Researcher: The target is a YqcC family protein from Alteromonas: MDQAMQLLNTLEQQLRHAGLWSQHAPVQGVDSHVPFAADIMPFQQWLQFVLLPRLRELCEQDKPLPSMAVAPAAEMYLPDETAIIDTLTQLDRLAAGTEHD

The starting binder is a nanobody, numbered sequentially along its chain: QVQLQESGGGLVQAGGSLKLSCTASGLVPSLNGMGWFRQIARKKREFVASINFYLGTTNYLDSVKGRFIISRDDAKNTLYLQMNSLKPEDTAVYYCAALLLPVDPGPPENYDYWGQGTQVTVSS

The two are predicted to dock like this:
């Protein structure tokens, strides 16, 4: 079992425990307002609906995680969630170590 | 599916300026960031600039720093590239691209969505 998948499962559990897990994805109206800005989706929802599914898909396909930097944004948007920040820091470190040759 | 459309390209004399725009349409998960690339025929796409939407950080190709400015309009869902002091070597097709994840914005293979490109030609 991939350490990455364990970190992703831990992240989901932490989001649920902190009350940050949403039951339903945010729904944009049929309006053509599709913003570039992250302000429409709160950071914790971006973790839930964008980050987690994308990284789980890569793990399930046995593909390396891309080198990324999620933890800095978590420090800004979820500063009091030290457990979530620590998990994302470990995820960033793991992804940096799985670069292609 | 995000659909990206560039505009604002054209012909300009060296030393001139152009402002490129990129609009997005469609239903899409929230993007982490966007960038601009350029391509001369038969060469690999070259990174020009990027912006991270959550952190607000920007990155630029060294040869365009101080001349190009990436920005976005929070109210209009539009990404811009202001290109000043243009040089003939800036001649290329310019592409807008988008990232779902906060990955290294330099490699074009890290981008999830691409526009169709707009030609910029800088004459001597």
């Amino acid at each position: 079992m991939d350490q990455a998948m364990q970190l992703l499962n831990t992240l989901e559990q932490q989001l649920r425990h902190a009350g940050l897990w949403s039951q339903h994805a945010p729904v944009q109206g049929v309006d053509s307002h599709v913003p570039f800005a992250a302000d429409i989706m709160p950071f914790q929802q971006w973790l839930q609906f964008v980050l987690l599914p994308r990284l789980r898909e890569l793990c399930e396909q046995d593909k390396p995680l891309p080198s990324m930097a999620v933890a800095p944004a978590a420090e800004m948007y979820l500063p009091d969630e030290t457990a979530i920040i620590d998990t994302l820091t470990q995820l960033d470190r793991l992804a940096a170590g799985t670069e292609h040759d | 599916q995000v659909q990206l459309q560039e505009s604002g390209g054209g012909l300009v004399q060296a030393g001139g300026s152009l402002k490129l725009s990129c609009t997005a349409s469609g239903l899409v998960p929230s993007l982490n960031g966007m960038g601009w690339f350029r391509q001369i025929a038969r060469k690999k796409r070259e990174f020009v600039a990027s912006i991270n939407f959550y952190l607000g950080t920007t990155n630029y190709l060294d040869s365009v720093k101080g001349r190009f400015i990436i920005s976005r309009d929070d109210a209009k869902n539009t990404l811009y590239l202001q290109m000043n002091s243009l040089k003939p070597e800036d001649t290329a097709v310019y592409y807008c691209a988008a990232l779902l994840l906060p990955v290294d914005p330099g490699p074009p293979e890290n981008y999830d969505y691409w526009g169709q490109g707009t030609q910029v030609t800088v004459s001597s």

Modeller: Every structure and change in binding here comes from a computed prediction of the variant's interface, not from measurement.

Researcher: The first trial combines Phe53Gly in the binder's CDR2 with Leu100Phe and Leu101Asp in CDR3. Phe53 rests on target Phe36, Leu100 touches target Val50 and makes a backbone hydrogen bond to target Trp46, and Leu101 lies against target Leu51 and Arg54. Predict the effect on complex formation.

Modeller: It is predicted to be strongly disfavoured, with no reliable pose. Removing a ring and putting a charge beside a target leucine could both cost hydrophobic contact, but the three edits can't be judged separately.

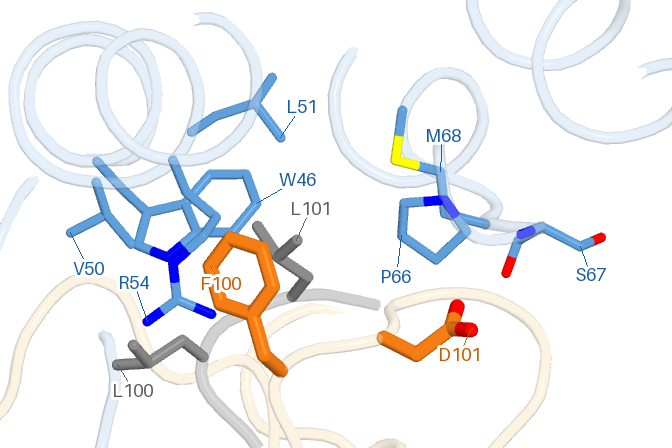
Leu101Asp and Leu100Phe laid onto the earlier pose, with old side chains gray, new ones orange, and target residues including Trp46, Val50, Leu51 and Arg54 blue. The close-ups each come from a single predicted structure, whose polar contacts are dashed; the text follows the consensus of the predictions, so the two can differ.

Researcher: Binder Tyr54, in CDR2, sits among target Ala38, Phe43, Trp46 and Tyr77. It hydrogen-bonds to the target's Met41 backbone and, through its own backbone, to Tyr77. Assume Tyr54Gly is introduced. Is binding predicted to drop?

Modeller: Yes, it's predicted to drop steeply, and the binder's placement becomes uncertain. Glycine probably leaves that aromatic pocket empty, with no side chain to reach Met41.

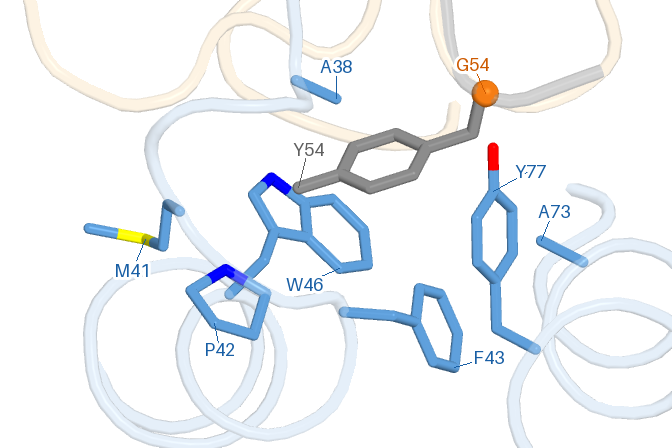
Tyr54Gly laid onto the earlier pose, among target Met41, Phe43, Trp46 and Tyr77.

Researcher: Binder Gly26, in CDR1, only grazes target Val34. Tell me whether Gly26Glu affects binding.

Modeller: It seems to: predicted binding improves, so the edit is kept. The glutamate finds no lasting partner, and binder Asn77 loses its hydrogen bond to the target's Val34 backbone, so the contacts don't explain the gain.

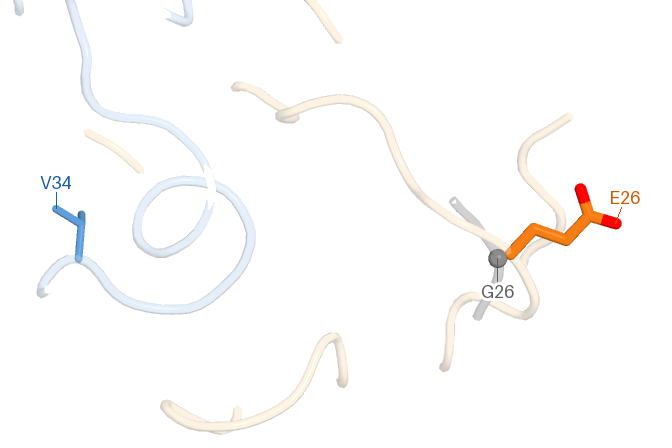
Gly26Glu near target Val34.

Researcher: Tyr54Phe removes only the hydroxyl from the binder tyrosine that fills the aromatic pocket and bonds to target Met41. Does it reduce affinity?

Modeller: Yes, predicted affinity decreases sharply. The ring still meets target Phe43, Trp46 and Tyr77, and the backbone bond to Tyr77 survives. The Met41 bond and the contact with target Ala38 go, and binder Leu101 loses touch with Trp46. I infer that the ring and its hydroxyl work together.

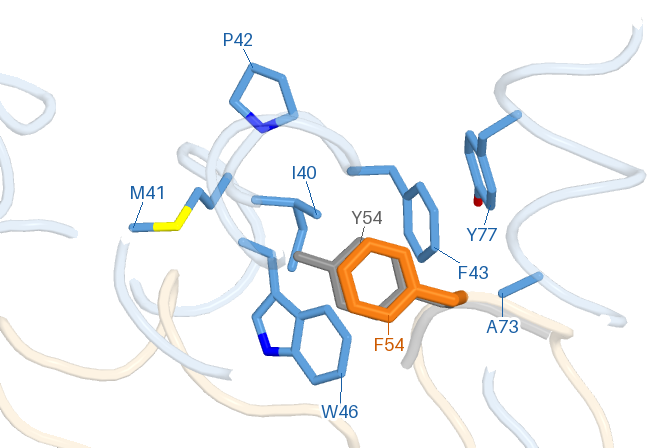
Tyr54Phe among target Met41, Phe43, Trp46 and Tyr77.

Researcher: Binder Asn32, in CDR1, touches target Trp46, as does Tyr54. So does Pro102 in CDR3, which also meets target Ala69 and Val70 and shares a backbone hydrogen bond with Ala69. What are Asn32Leu, Tyr54Met and Pro102Trp together likely to do?

Modeller: They're expected to diminish binding greatly, and no dependable pose emerges. Three neighbours of target Trp46 change shape at once, which may spoil the fit around it.

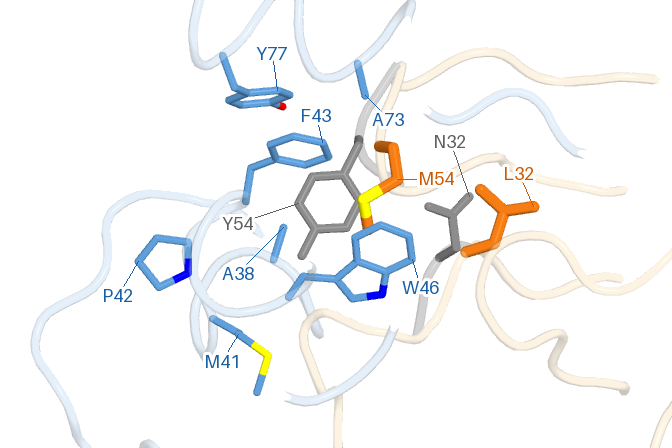
Tyr54Met and Asn32Leu laid onto the earlier pose, near target Phe43, Trp46 and Tyr77.

Researcher: Binder Pro29, in CDR1, has no regular partner. Leu55 in CDR2 covers target Pro72, Ala73 and Met76, and Asp112 in CDR3 forms a salt bridge with target Arg54. Predict how Pro29Arg, Leu55Gln and Asp112Tyr together affect complex formation.

Modeller: It is predicted to be heavily disfavoured, leaving the new contacts unknown. Glutamine is polar for that hydrophobic patch, and tyrosine can't make the salt bridge. Either could contribute, as could the new arginine.

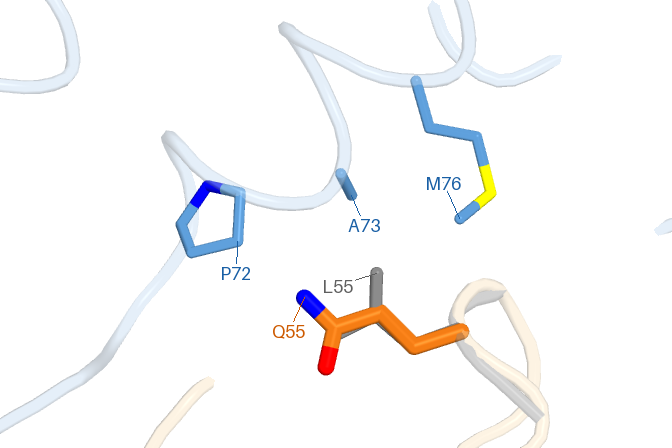
Leu55Gln laid onto the earlier pose, beside target Pro72, Ala73 and Met76.

Researcher: Binder Val28, in CDR1, makes no consistent contact with the target. Assume Val28Ile is introduced. Is binding predicted to drop?

Modeller: Yes, it's predicted to drop a long way, with no trustworthy pose. The contacts don't account for so large an effect from one added carbon.

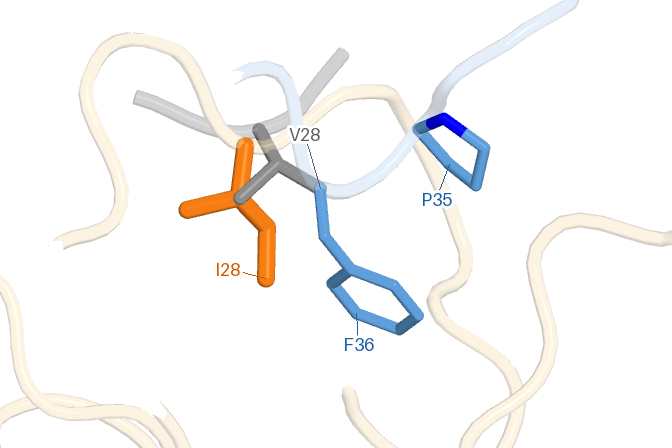
Val28Ile near target Pro35 and Phe36.

Researcher: Binder Leu27, in CDR1, leans on target Gln28, while binder Phe53 meets target Phe36 and Tyr54 occupies its pocket. Do Leu27Arg, Phe53Trp and Tyr54Ile together reduce affinity?

Modeller: Yes, modelled affinity decreases greatly, and the binder has no clear placement. Losing the tyrosine's ring and hydroxyl could be enough, though this trial doesn't isolate that edit.

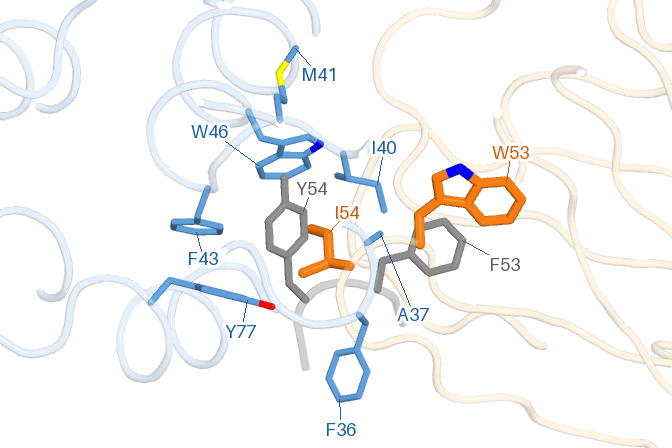
Tyr54Ile and Phe53Trp near target Phe36, Phe43, Trp46 and Tyr77.

Researcher: Binder Pro107, in CDR3, has no stable contact with the target. What's Pro107Lys likely to do to binding?

Modeller: It's predicted to enhance it, so the edit joins Gly26Glu in the best design so far. The lysine just brushes target Glu99. Attraction between the opposite charges may help, as may a more flexible loop, but such a faint contact is thin evidence.

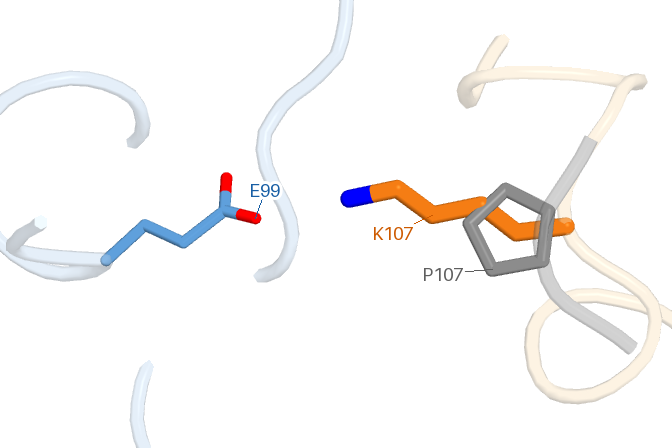
Pro107Lys near target Glu99.

Researcher: Binder Leu55 lies on target Pro72, Ala73 and Met76. Predict the effect of Leu55Pro on complex formation.

Modeller: It is predicted to be strongly disfavoured, without a settled pose. Proline has less reach than leucine and constrains the backbone, so it may both uncover that helical patch and distort CDR2 beside Tyr54.

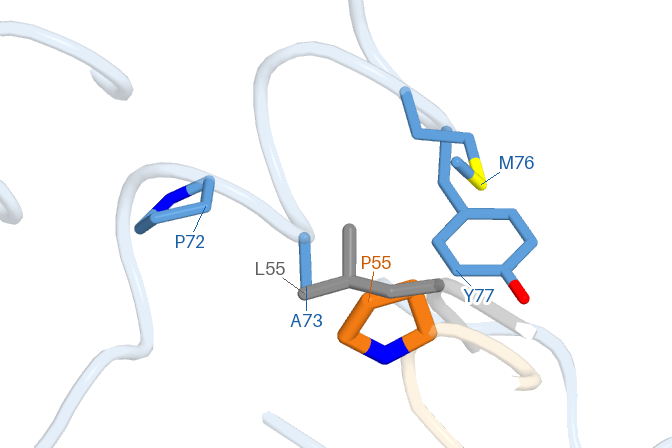
Leu55Pro beside target Pro72, Ala73, Met76 and Tyr77.

Researcher: In the best design so far, Pro29 has no regular partner, Asn32 touches target Trp46, and Phe53 now rests on target Ile40. Assume Pro29Phe, Asn32Glu and Phe53Leu are introduced together. Is binding predicted to drop?

Modeller: Yes, it's predicted to drop sharply, and the pose is too uncertain to read. A negative charge against the face of Trp46 is a plausible cause, though the edits aren't separated here.

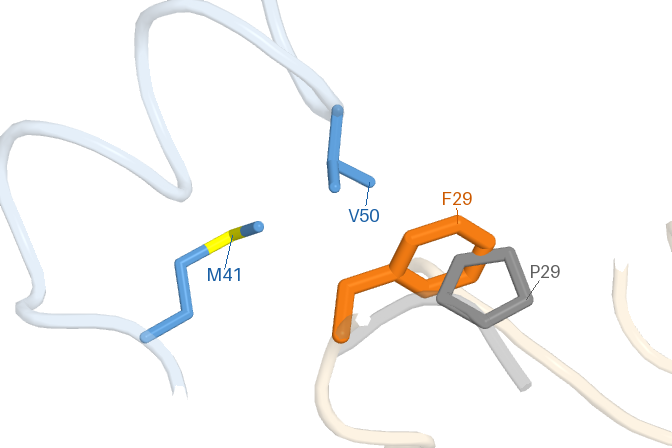
Pro29Phe with target Met41 and Val50.

Researcher: Val28Ile comes up again, this time with Lys107 in the binder and Val28 lightly touching target Phe36. Tell me whether it affects binding.

Modeller: It seems to: predicted binding weakens, though less severely than before. Isoleucine holds no lasting contact with the target. Its extra bulk may disturb the shape of CDR1 in both designs, but the contacts don't establish that.

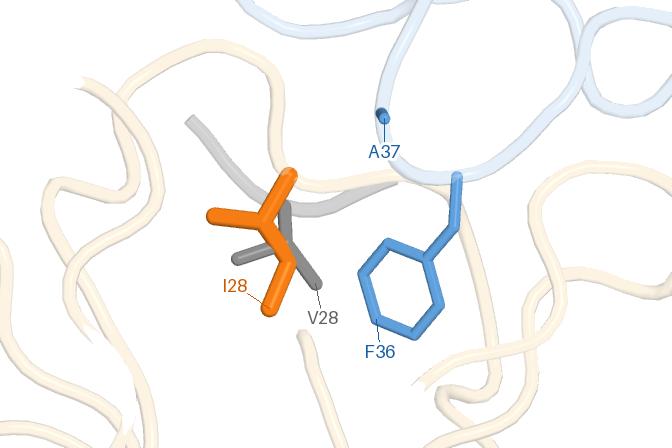
Val28Ile near target Phe36 and Ala37.

Researcher: Binder Tyr54 now nestles among target Ile40, Phe43, Trp46 and Tyr77, with both hydrogen bonds intact. Does Tyr54Trp reduce affinity?

Modeller: Yes, computed affinity decreases greatly. Tryptophan keeps the aromatic neighbours and the backbone bond to Tyr77, but loses Ile40 and the bond to target Met41, while binder Asn32 parts from Trp46. Elsewhere, binder Leu27 gains contact with target Ala37, binder Ser30 a backbone hydrogen bond to Trp46, and binder Arg72 a salt bridge with target Asp39. The larger ring probably shifts the interface in a way those gains can't repay.

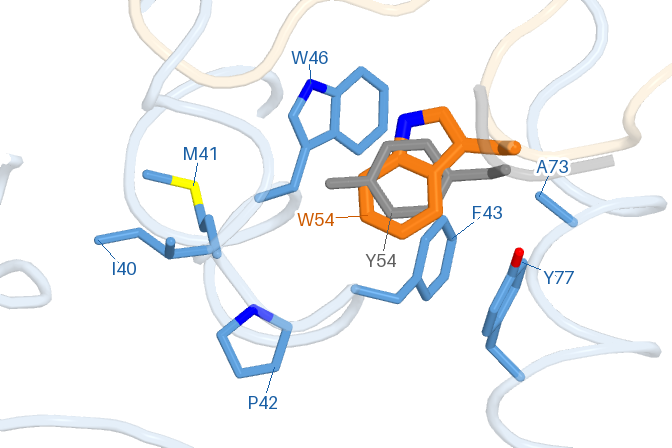
Tyr54Trp among target Ile40, Met41, Phe43, Trp46 and Tyr77.

Researcher: Binder Leu101 fits against target Trp46, Leu51 and Arg54. What's Leu101Phe likely to do to binding?

Modeller: It's expected to diminish it severely, with no convincing pose. Both side chains are hydrophobic, so shape is the likely problem: a broad, rigid ring may not fit where leucine does.

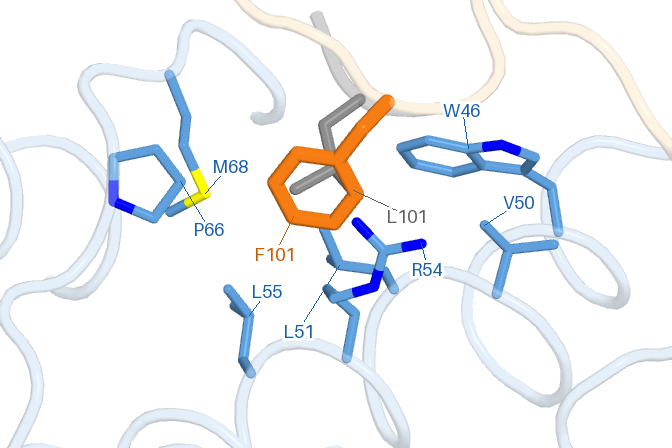
Leu101Phe near target Trp46, Leu51 and Arg54.

Researcher: Binder Phe53 rests on target Ile40. Predict the effect of Phe53Met on complex formation.

Modeller: It is predicted to be heavily disfavoured, and the binder can't be placed reliably. Methionine is nonpolar too, but its flexible, unbranched chain may give Ile40 a less defined surface to sit against.

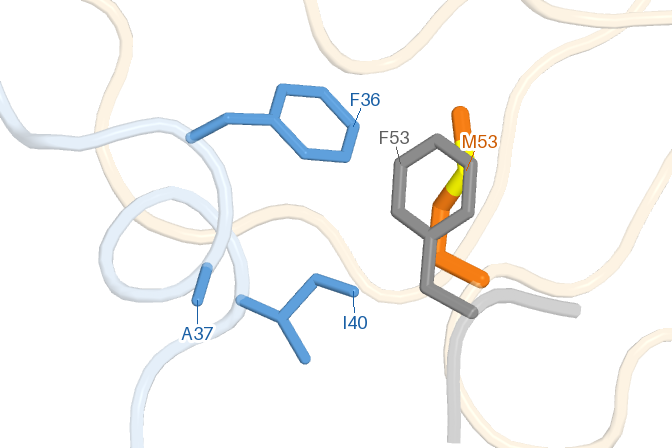
Phe53Met near target Phe36, Ala37 and Ile40.

Researcher: Assume Tyr54Leu is introduced, where the binder's tyrosine meets target Ile40, the aromatic pocket and the Met41 backbone. Is binding predicted to drop?

Modeller: Yes, it's predicted to drop steeply, with no clear pose. Leucine is shorter and its side chain can't hydrogen-bond, which suggests that hydrophobicity alone doesn't satisfy this pocket.

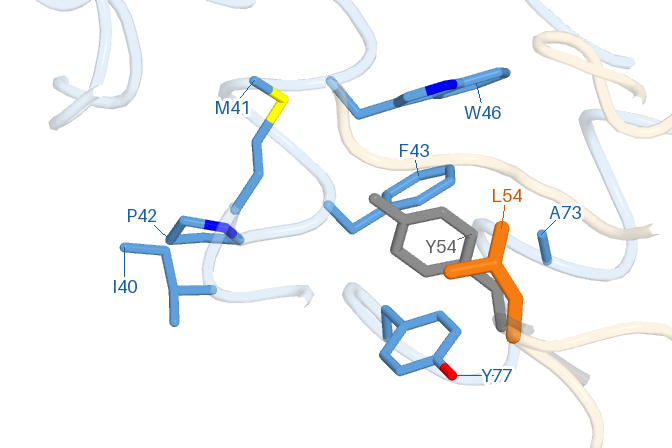
Tyr54Leu among target Ile40, Met41, Phe43, Trp46 and Tyr77.

Researcher: Binder Glu26 and Pro29 have no consistent target contacts, and Phe53 touches target Ile40. Tell me whether Glu26Gly, Pro29Phe and Phe53Leu together affect binding.

Modeller: They seem to: predicted binding improves, and all three are kept. The restored Gly26 has no regular partner, and Leu53 retains the Ile40 contact. Phe29 now lies against target Pro26, Gln28, Ile40 and Met41, and its backbone hydrogen-bonds to that of Met41. This new patch is a plausible source of the gain, though no edit is isolated. Pro29Phe and Phe53Leu fare badly alongside Asn32Glu, which casts suspicion on that glutamate, but the two variants also differ at binder position 26.

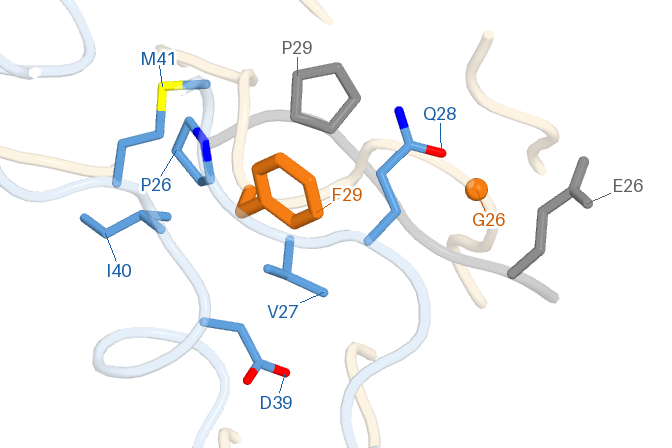
Pro29Phe and Glu26Gly near target Pro26, Gln28, Ile40 and Met41.

Researcher: Binder Val103, in CDR3, sits against target Pro66. Does Val103Asp reduce affinity?

Modeller: Yes, predicted affinity decreases sharply, and the pose becomes unreliable. Aspartate would probably have to shed water beside a proline ring that offers its charge no partner.

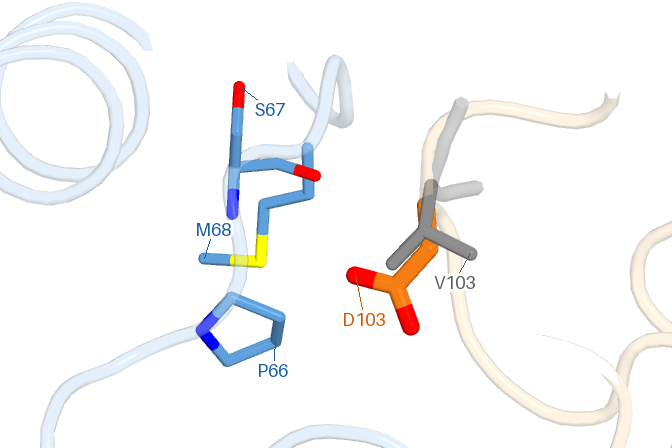
Val103Asp laid onto the earlier pose, beside target Pro66, Ser67 and Met68.

Researcher: Binder Tyr54 still contacts target Ile40, Phe43, Trp46 and Tyr77, with hydrogen bonds to Met41 and Tyr77. What's Tyr54Arg likely to do to binding?

Modeller: It's predicted to diminish it greatly. Yet arginine keeps those contacts and both bonds, binder Val28 and Phe29 gain backbone hydrogen bonds to target Gln28, and Phe29 also reaches target Val27. The contacts don't explain the loss. My inference is that burying a flexible, charged side chain costs more than burying a rigid, neutral one, even with the same partners.

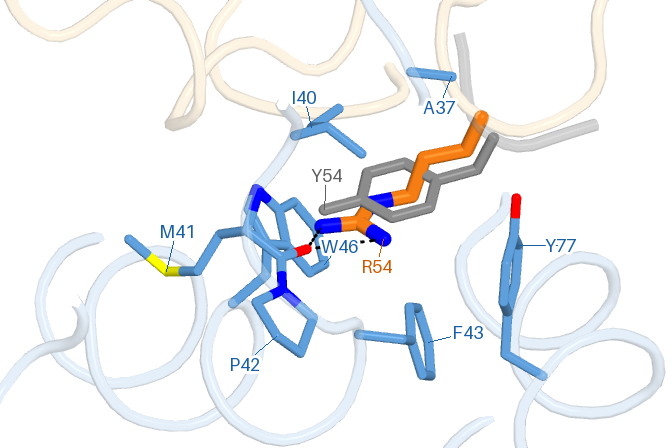
Tyr54Arg among target Ile40, Met41, Phe43, Trp46 and Tyr77.

Researcher: Which design is best overall?

Modeller: The one carrying Pro29Phe, Phe53Leu and Pro107Lys, with position 26 back to glycine. It is predicted to bind far better than the start, and its interface is modelled with confidence.

Its sequence is: QVQLQESGGGLVQAGGSLKLSCTASGLVFSLNGMGWFRQIARKKREFVASINLYLGTTNYLDSVKGRFIISRDDAKNTLYLQMNSLKPEDTAVYYCAALLLPVDPGKPENYDYWGQGTQVTVSS

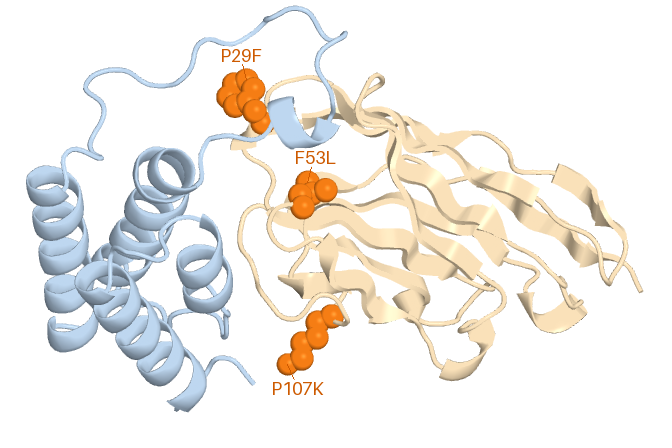
The whole final complex, with the target pale blue, the binder pale orange, and the side chains that differ from the start as orange spheres.

Researcher: What does this target want from a binder?

Modeller: The predictions favour a closely fitted, mostly hydrophobic surface around target Trp46. Binder position 54 needs tyrosine, with a neutral ring for the aromatic pocket and a hydroxyl for the target's Met41 backbone. Beside it, they favour leucine at 55 for target Pro72, Ala73 and Met76. Phenylalanine at 29 and leucine at 53 do well around target Ile40 when accompanied by binder Gly26 and Asn32.

In CDR3, they favour keeping Leu100, Leu101, Pro102 and Val103, nonpolar side chains of modest size, along with Asp112 for its salt bridge to target Arg54. Of those, only 101 and 103 are changed singly, so the case for the others is weaker. Lysine is preferred to proline at 107, on the edge of the interface.

The predictions argue against replacing binder Tyr54, even with another aromatic residue, and against isoleucine at 28, methionine at 53, proline at 55, phenylalanine at 101 and aspartate at 103. Acidic residues at 32 and 101 are suspect too. Extra contacts around the rim don't appear to make up for a poor match in the central pocket.